The starting design is a 115-residue nanobody set against DNA-directed RNA polymerase from Candidatus Altarchaeota, or possibly one domain of it.

Target sequence: MTIKFVEKKKGSIEVEFDDKVLPNLMRTDLIKHDVDSYCYDPHPLLPGYRLHVDAKDTMKEIKDSVNRVEKDWKDFGKAVTKTAATKTAATKTAATKKKPASKK

Starting nanobody: QVQLQESGGGLVQPGGSLRLSCAASGSISRFTAVGWYRQPPGKQREWVATIFRGGHIPYADSVKGRFAISRDNAKNTVYLQMNDLKPEDTAVYYCNANHKLRDSWGQGTQVTVSS

Modelled complex:
């Protein structure tokens, strides 16, 4: 993945990606936190997709967004791991209960 | 929610000029981005130029130096001055305004550059 800073001004930054997934994810997170952000494709026949951010401190807002997204991703991974472990434990418990208490 | 109406399209000879207008039904000063896109015949819609709320005004390489975008917040209107028009500029031109994750689009105005 190639990332290039194409515009860097006081209160404004533009970052160009060779992928559309990450910049759109970032835009969504920034907007959710009341940071003006927009994505656009400057040349439809060439790779390059731009994320524009307007903020008092654009690098801080970008860094904060990266941290939030990383945390959300890690939290999702933990939840997946817990669900897999819970299903494994439930399967083992059910198998133990199916063994006859037999006399038994 | 905000309605956009383009005007100023038409038929023009190569090298000619047109000025497109985009009138908004409400305030445009709060939009993150206001700009122009175009759809050439048989092609996908492509970006032309944008004014960001912070003042940055990027242009597509194909129009840089020939087109100029501007806005009049008092009239809630965005303009696209198109100079030195080429047959390749033939397209339906759309005004777009973005607030957060919501886009508003105009119905489009036809620009035809032909001898």
């Amino acid at each position: 993945m190639t990332i290039k800073f194409v515009e860097k001004k006081k209160g404004s930054i533009e970052v160009e990606f060779d992928d559309k997934v990450l910049p759109n994810l970032m835009r969504t997170d920034l907007i959710k936190h009341d940071v003006d952000s927009y994505c656009y494709d400057p040349h439809p026949l060439l790779p390059g997709y731009r994320l524009h951010v307007d903020a008092k401190d654009t690098m801080k807002e970008i860094k904060d967004s990266v941290n939030r997204v990383e945390k959300d991703w890690k939290d999702f991974g933990k939840a997946v791991t817990k669900t897999a472990a819970t299903k494994t434990a439930a399967t083992k418990t059910a198998a133990t209960k199916k063994k006859p208490a037999s006399k038994k | 929610q905000v309605q956009l109406q383009e005007s100023g399209g038409g038929l023009v000879q190569p090298g000619g000029s047109l000025r497109l207008s985009c009138a908004a039904s409400g305030s445009i000063s709060r939009f993150t981005a206001v700009g122009w896109y175009r759809q050439p015949p048989g092609k996908q819609r492509e970006w032309v130029a944008t004014i960001f709320r912070g003042g940055h005004i990027p242009y597509a390489d194909s129009v840089k130096g020939r087109f100029a975008i501007s806005r009049d917040n008092a009239k809630n209107t965005v303009y696209l001055q198109m100079n030195d028009l080429k047959p390749e500029d033939t397209a339906v031109y759309y005004c777009n305004a973005n607030h957060k994750l919501r886009d508003s689009w105009g119905q489009g105005t036809q620009v035809t550059v032909s001898s």

Residues are numbered sequentially along each chain, not by an antibody scheme. All structures and binding outcomes here are predictions from a modelled interface, not measurements.

The binder sits over the target's strands. Its Ala33 and Asn98 rest against target Tyr38, to which its Tyr37 and Asn96 make hydrogen bonds. In CDR2, binder Phe52 meets target Tyr38, Tyr40 and His52, while binder Arg53 forms a salt bridge with target Asp36. In CDR3, binder Lys100 and Leu101 reach Ile31 on a target helix. Every edit is made to the binder, and this design is the current lead.

Problem: Is A33Y+F52W worth making?

Solution: Probably not; binding is predicted to fall sharply. Binder Ala33 and Phe52 both adjoin target Tyr38 in the lead, but the mutant cannot be placed reliably. Two larger side chains may crowd that ring.

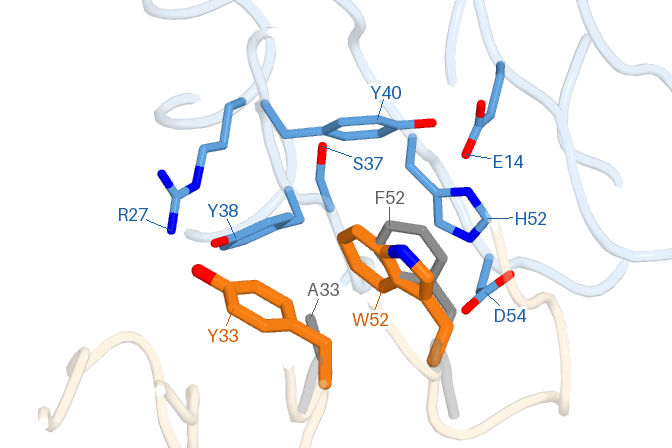
F52W and A33Y overlaid on the lead's pose near target Tyr38, Tyr40 and His52, with old side chains gray, new ones orange and target residues blue. These views use one predicted model apiece and draw its polar contacts as dashes; a bond that most other predictions lack is treated as absent in the text.

Problem: How does F52T+H56V rate as a modification?

Solution: Very harmful to predicted binding, with no dependable pose. Binder His56 ordinarily lies against target Glu7, Glu14 and His52, hydrogen bonding to Glu14. Valine's side chain cannot make that bond, and threonine probably covers less of the aromatic patch than binder Phe52.

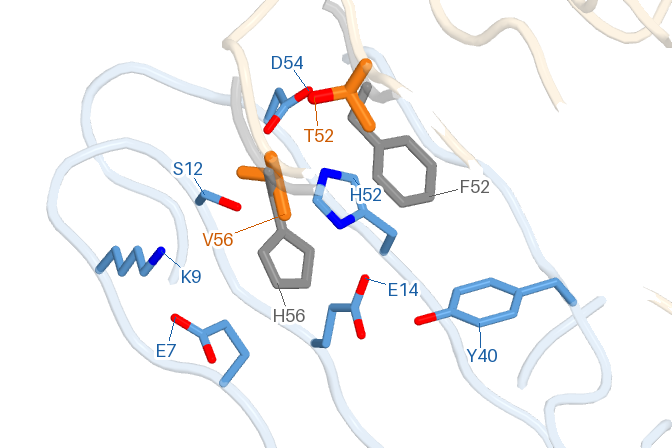
H56V and F52T overlaid near target Glu7, Glu14, Tyr40 and His52.

Problem: Is F52I+L101K enhancing, neutral or detrimental for predicted affinity?

Solution: Strongly detrimental, and no clear binding mode emerges. The binder loses the ring facing the target's aromatic residues and gains a charge where leucine meets target Ile31. Either could spoil nonpolar packing.

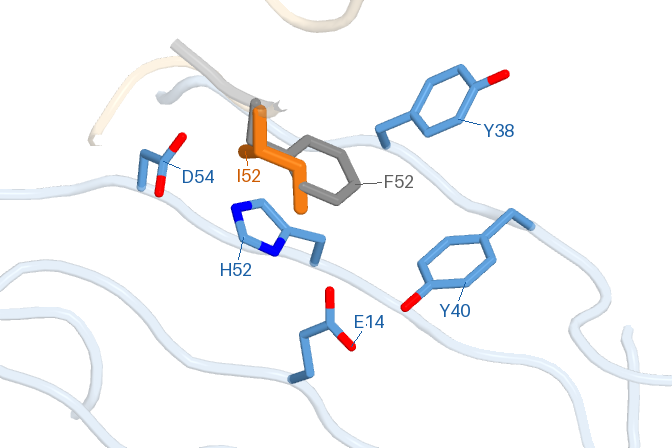
F52I overlaid near target Tyr38, Tyr40 and His52.

Problem: If L101P+D103G were adopted, would it be worth keeping?

Solution: No, modelled binding declines steeply and the pose becomes uncertain. In the lead, binder Leu101 contacts target Ile31, while binder Asp103 only grazes target Tyr38. Proline restricts a backbone and glycine loosens it, so CDR3 may change shape.

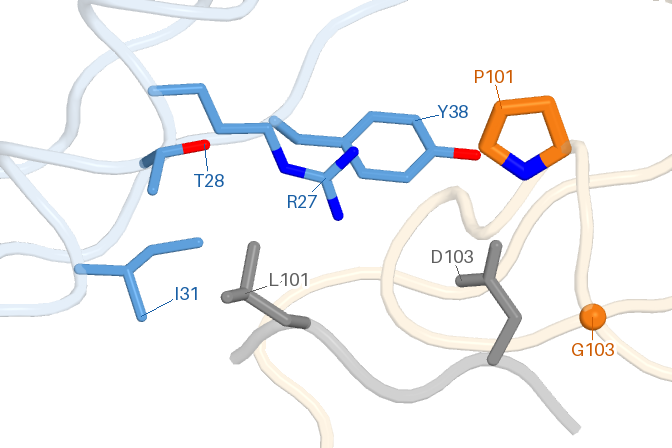
L101P and D103G overlaid near target Ile31 and Tyr38.

Problem: Does K100E+L101V push affinity up or down?

Solution: Far down, by prediction, leaving no trustworthy placement. Binder Lys100 lies against target Ile31 and hydrogen bonds through the backbone to target Arg27. Reversing its charge while shortening the neighbouring leucine may loosen the hold on this helix.

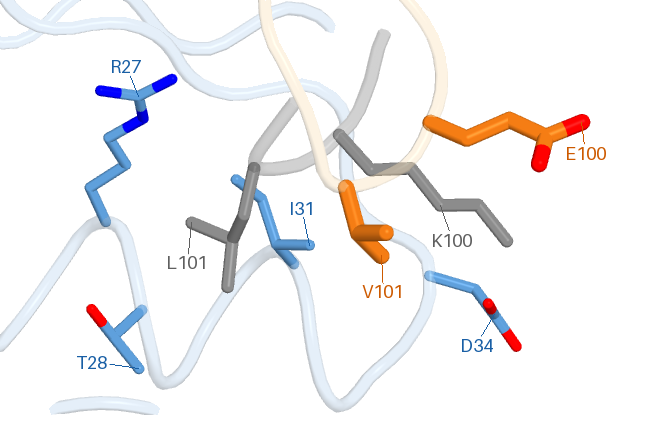
K100E and L101V overlaid near target Arg27, Ile31 and Asp34.

Problem: How should N96Y+L101I rank against the current lead?

Solution: Above it in predicted binding. Binder position 96 trades a hydrogen bond to target Tyr38 for packing against it, and binder Ile101 keeps leucine's contact with target Ile31. Contact between two rings plausibly helps, though neither edit is tested alone. This mutant becomes the current lead, and both edits carry forward.

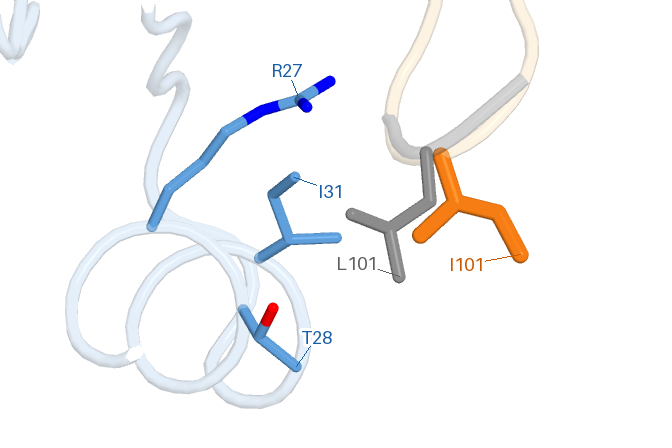
L101I beside target Arg27, Thr28 and Ile31.

Problem: Would R53N+Y96F be worthwhile?

Solution: Probably not; a large loss of binding is predicted, with the pose unresolved. Neutral asparagine cannot replace the salt bridge from binder Arg53 to target Asp36. Phenylalanine keeps a ring to offer target Tyr38, and any cost of losing the hydroxyl cannot be separated out.

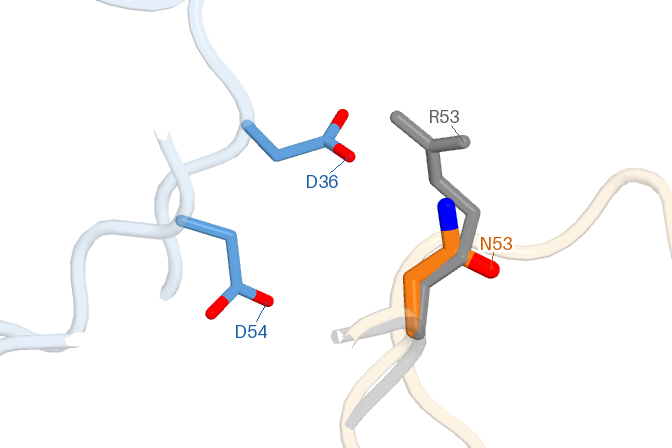
R53N overlaid near target Asp36 and Asp54.

Problem: How would you rate R53K+Y96W?

Solution: Most likely very harmful, as the model finds no convincing complex. Lysine keeps the charge but may lack arginine's reach and geometry toward target Asp36. Tryptophan may be too bulky where binder Tyr96 meets target Tyr38.

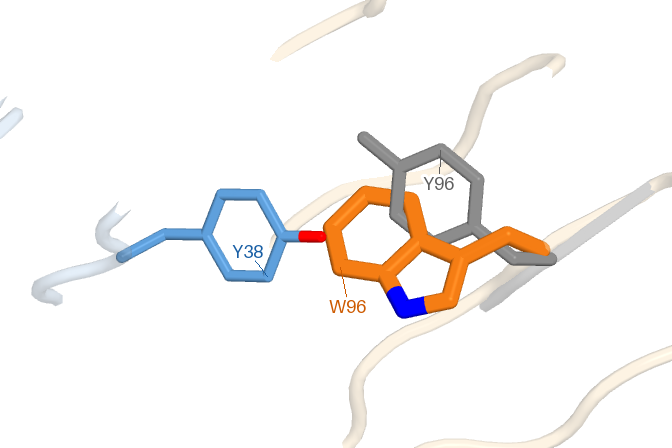
Y96W overlaid near target Tyr38.

Problem: How should the effect of N98D+D103V on affinity be classified?

Solution: Severely detrimental in the prediction, with no reliable contacts to inspect. Binder Asn98 rests on target Tyr38, which binder Asp103 merely brushes. Moving a negative charge closer to that ring could be costly if it is shielded from water.

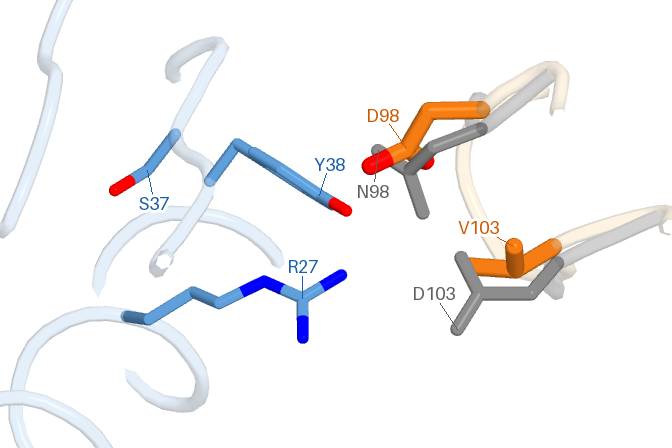
N98D and D103V overlaid near target Arg27, Ser37 and Tyr38.

Problem: Would R53K+Y96V be worth keeping for binding?

Solution: No, computed binding drops heavily and the placement is doubtful. Valine removes the binder ring lying against target Tyr38. Lysine again replaces the arginine paired with target Asp36, so the loss cannot be assigned to valine alone.

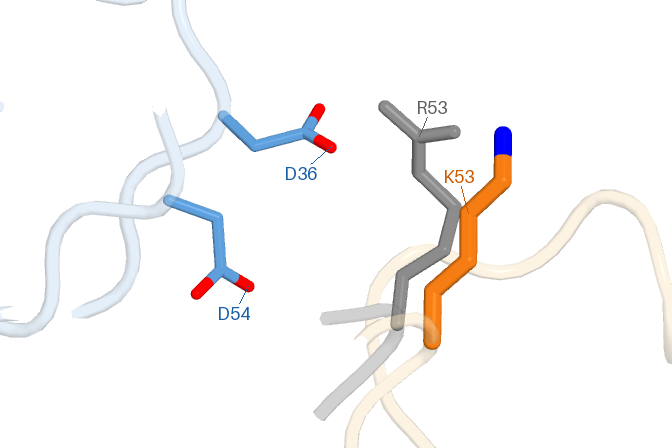
R53K overlaid near target Asp36 and Asp54.

Problem: Which way does R53Y+I101W move affinity?

Solution: Steeply down, the model suggests, without a settled pose. Tyrosine offers target Asp36 no positive charge, and tryptophan may overfill the spot where binder Ile101 meets target Ile31.

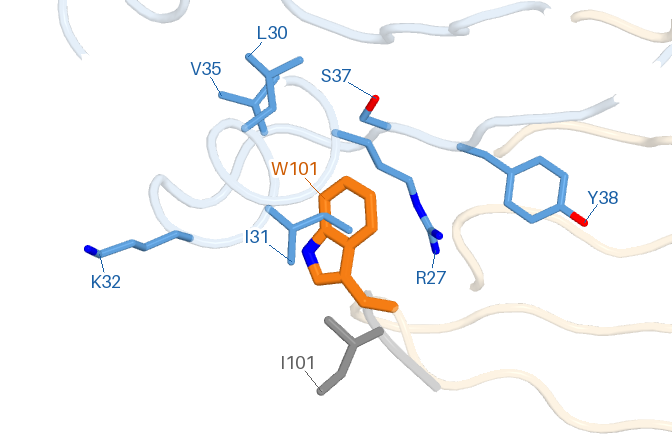
I101W overlaid near target Arg27, Ile31 and Tyr38.

Problem: Where does G54R+N98I rank against the current lead?

Solution: Below it in predicted binding, and in a different pose. Binder Gly54 has a backbone hydrogen bond to target Asp54; the arginine instead engages target Asp34 through a salt bridge and a hydrogen bond to its backbone. Binder position 98 leaves target Tyr38 for target Ile31 and Lys32. These sensible new contacts apparently do not repay the loss of the old arrangement.

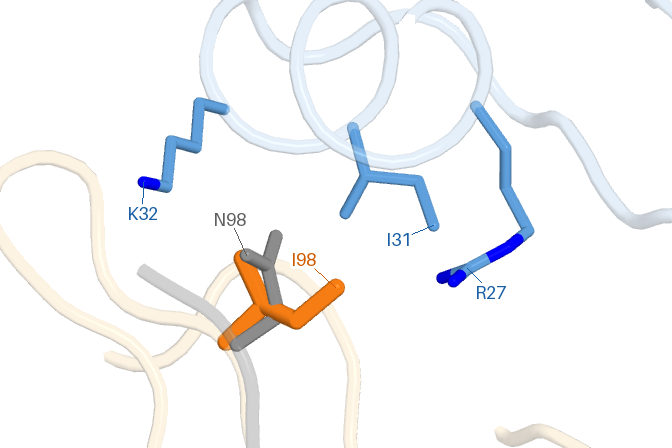
N98I near target Arg27, Ile31 and Lys32, with the old binder laid onto the mutant's pose.

Problem: Is A33I+P58R worth adopting?

Solution: Probably not; much weaker binding is expected, and no pose is secure. Isoleucine may crowd target Tyr38 where binder Ala33 fits. Binder Pro58 only skims target Glu14 and Tyr40 in the current lead, so its contacts explain little.

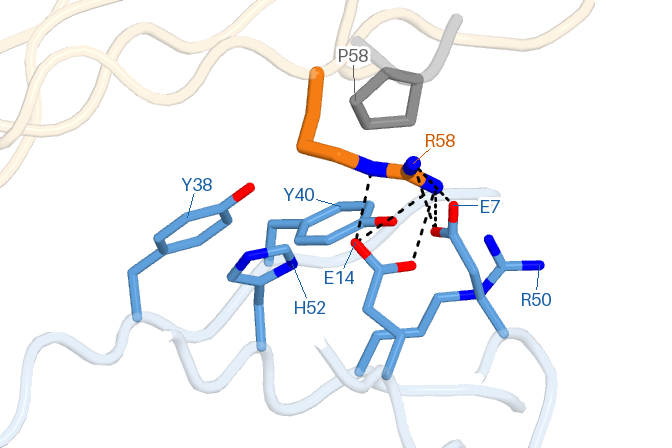
P58R beside target Glu14, Tyr40 and Arg50.

Problem: What rating does R53H+N98T deserve?

Solution: Very harmful to modelled binding, with the binder's position unclear. Histidine is shorter than arginine and mostly neutral, probably a poor partner for target Asp36. Branched threonine may also fit target Tyr38 less well than binder Asn98 does.

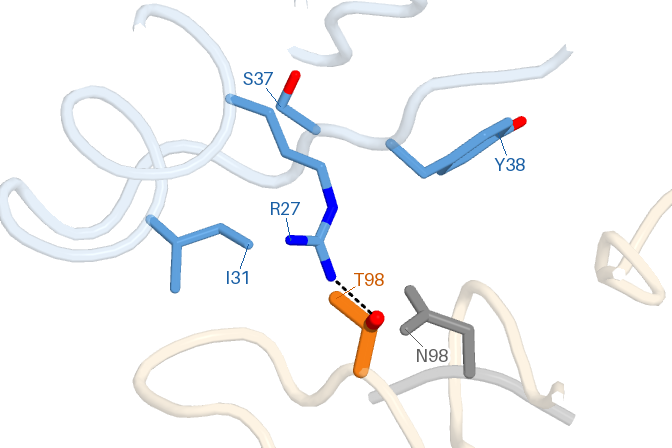
N98T beside target Arg27, Ile31 and Tyr38.

Problem: Is T32H+F52P enhancing, neutral or detrimental?

Solution: Highly detrimental to predicted affinity, and no credible pose remains. In the current lead, binder Thr32 touches target Asp36 and Ser37 and hydrogen bonds to the former. Histidine adds bulk there, while proline removes the binder's Phe52 ring from the aromatic patch and may distort CDR2.

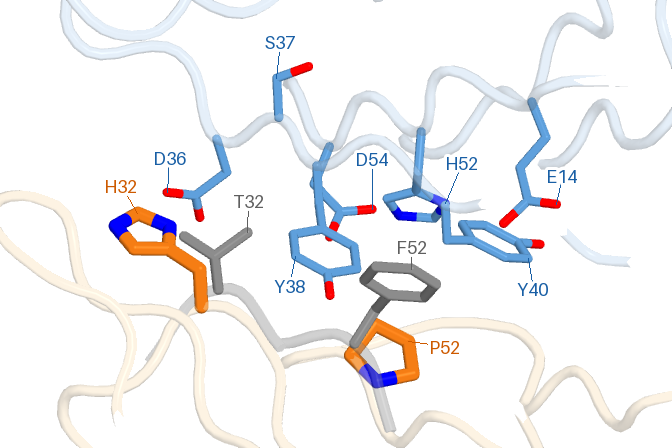
T32H and F52P overlaid near target Asp36, Tyr38 and His52.

Problem: If F52Y+Y96N were made, should it stay?

Solution: No, predicted binding declines greatly and the complex is ill defined. Asparagine returns binder position 96 to its starting state, giving up ring packing on target Tyr38. The hydroxyl added to binder Phe52 may fit poorly among target Tyr38, Tyr40 and His52.

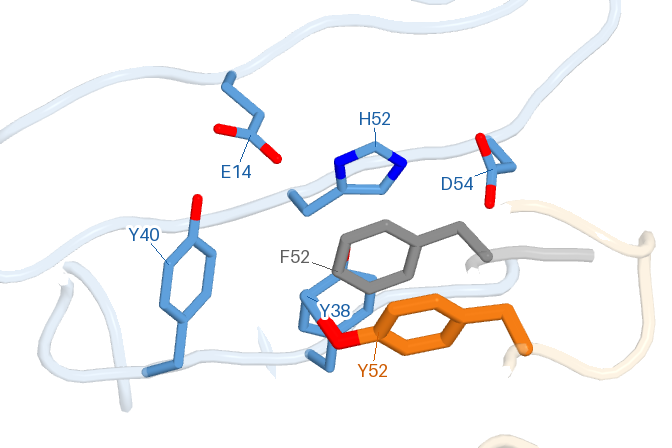
F52Y beside target Tyr38, Tyr40 and His52.

Problem: Does F52M+R53K raise or lower affinity?

Solution: It lowers computed affinity greatly, with no firm placement. Methionine stays hydrophobic and lysine stays positive, which suggests that shape matters too, whether at the target's aromatic patch, at its Asp36 or at both.

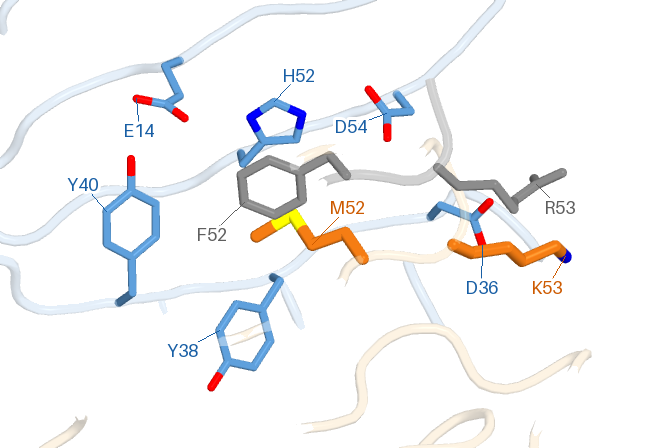
F52M and R53K beside target Asp36, Tyr38, Tyr40 and His52.

Problem: How does T32N+F52Y rank against the current lead?

Solution: Far below it in predicted binding, without a dependable pose. Asparagine alters the binder side chain facing target Asp36 and Ser37. A second loss with F52Y casts suspicion on the added hydroxyl, although each comes with another edit.

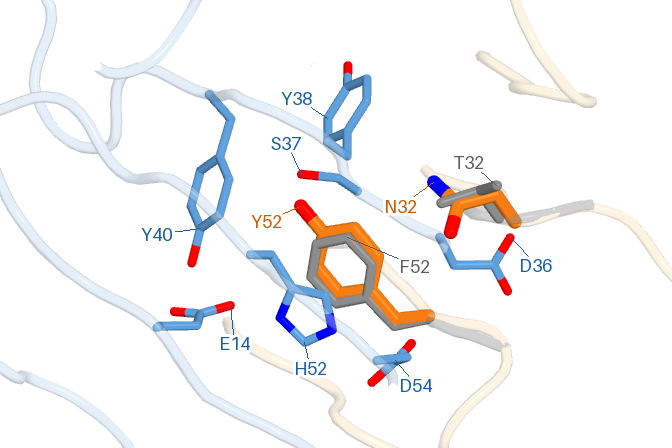
F52Y and T32N overlaid near target Asp36, Ser37, Tyr38 and His52.

Problem: Is T32I+I101L worth making?

Solution: Probably, yes; a gain in binding is predicted. Binder Ile32 rests against target Asp36 without threonine's hydrogen bond or its contact with target Ser37, so that bond appears dispensable. The restored binder Leu101 touches target Thr28 as well as Ile31. Better packing at either site could explain the gain, and both edits are kept.

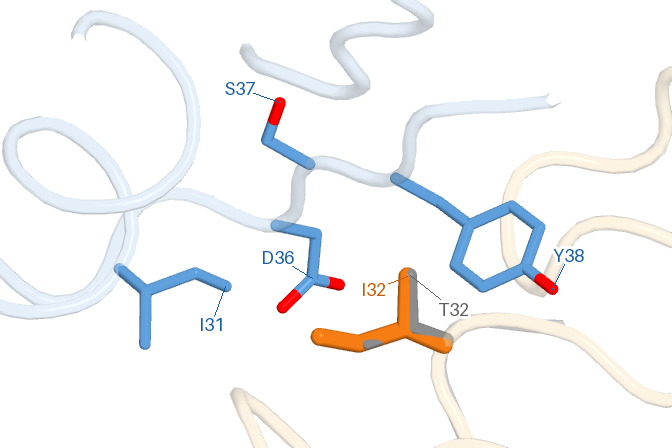
T32I beside target Asp36, Ser37 and Tyr38.

This last mutant is the best design overall: QVQLQESGGGLVQPGGSLRLSCAASGSISRFIAVGWYRQPPGKQREWVATIFRGGHIPYADSVKGRFAISRDNAKNTVYLQMNDLKPEDTAVYYCYANHKLRDSWGQGTQVTVSS

With binder Leu101 restored, it differs from the start only by T32I+N96Y. Together these edits give far better predicted binding, and the interface is modelled with confidence.

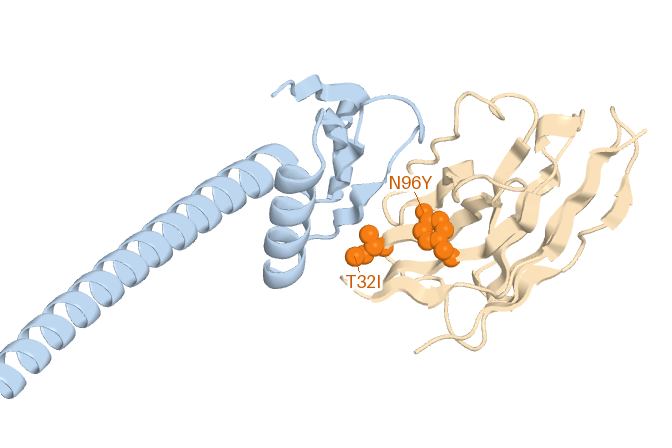
The whole final complex, with the target pale blue, the binder pale orange and the side chains changed by T32I+N96Y as orange spheres.

Against this target, the predictions favor a binder that surrounds target Tyr38 with a small Ala33, a hydrogen-bonding Tyr37, a neutral Asn98 and the rings of Phe52 and Tyr96. Nearby, binder Trp47 covers target Tyr40 and Pro42, and binder His56 meets target Glu7, Glu14 and His52. Target Asp36 is best served by the binder's positive Arg53 and branched, nonpolar Ile32, and target Asp54 by a backbone hydrogen bond with binder Gly54. At the helix, the favored binder has a medium aliphatic residue such as Leu101 against target Thr28 and Ile31, while its Lys100 bonds to target Arg27 and forms a salt bridge with nearby target Asp34.

The predictions disfavor replacing binder Phe52 or Arg53, even conservatively, enlarging Ala33, exchanging Tyr96 or Asn98, reversing the charge of Lys100, and putting a charged, very bulky or shorter residue at position 101. Because every mutant carries two edits, these cautions are inferences from pairs.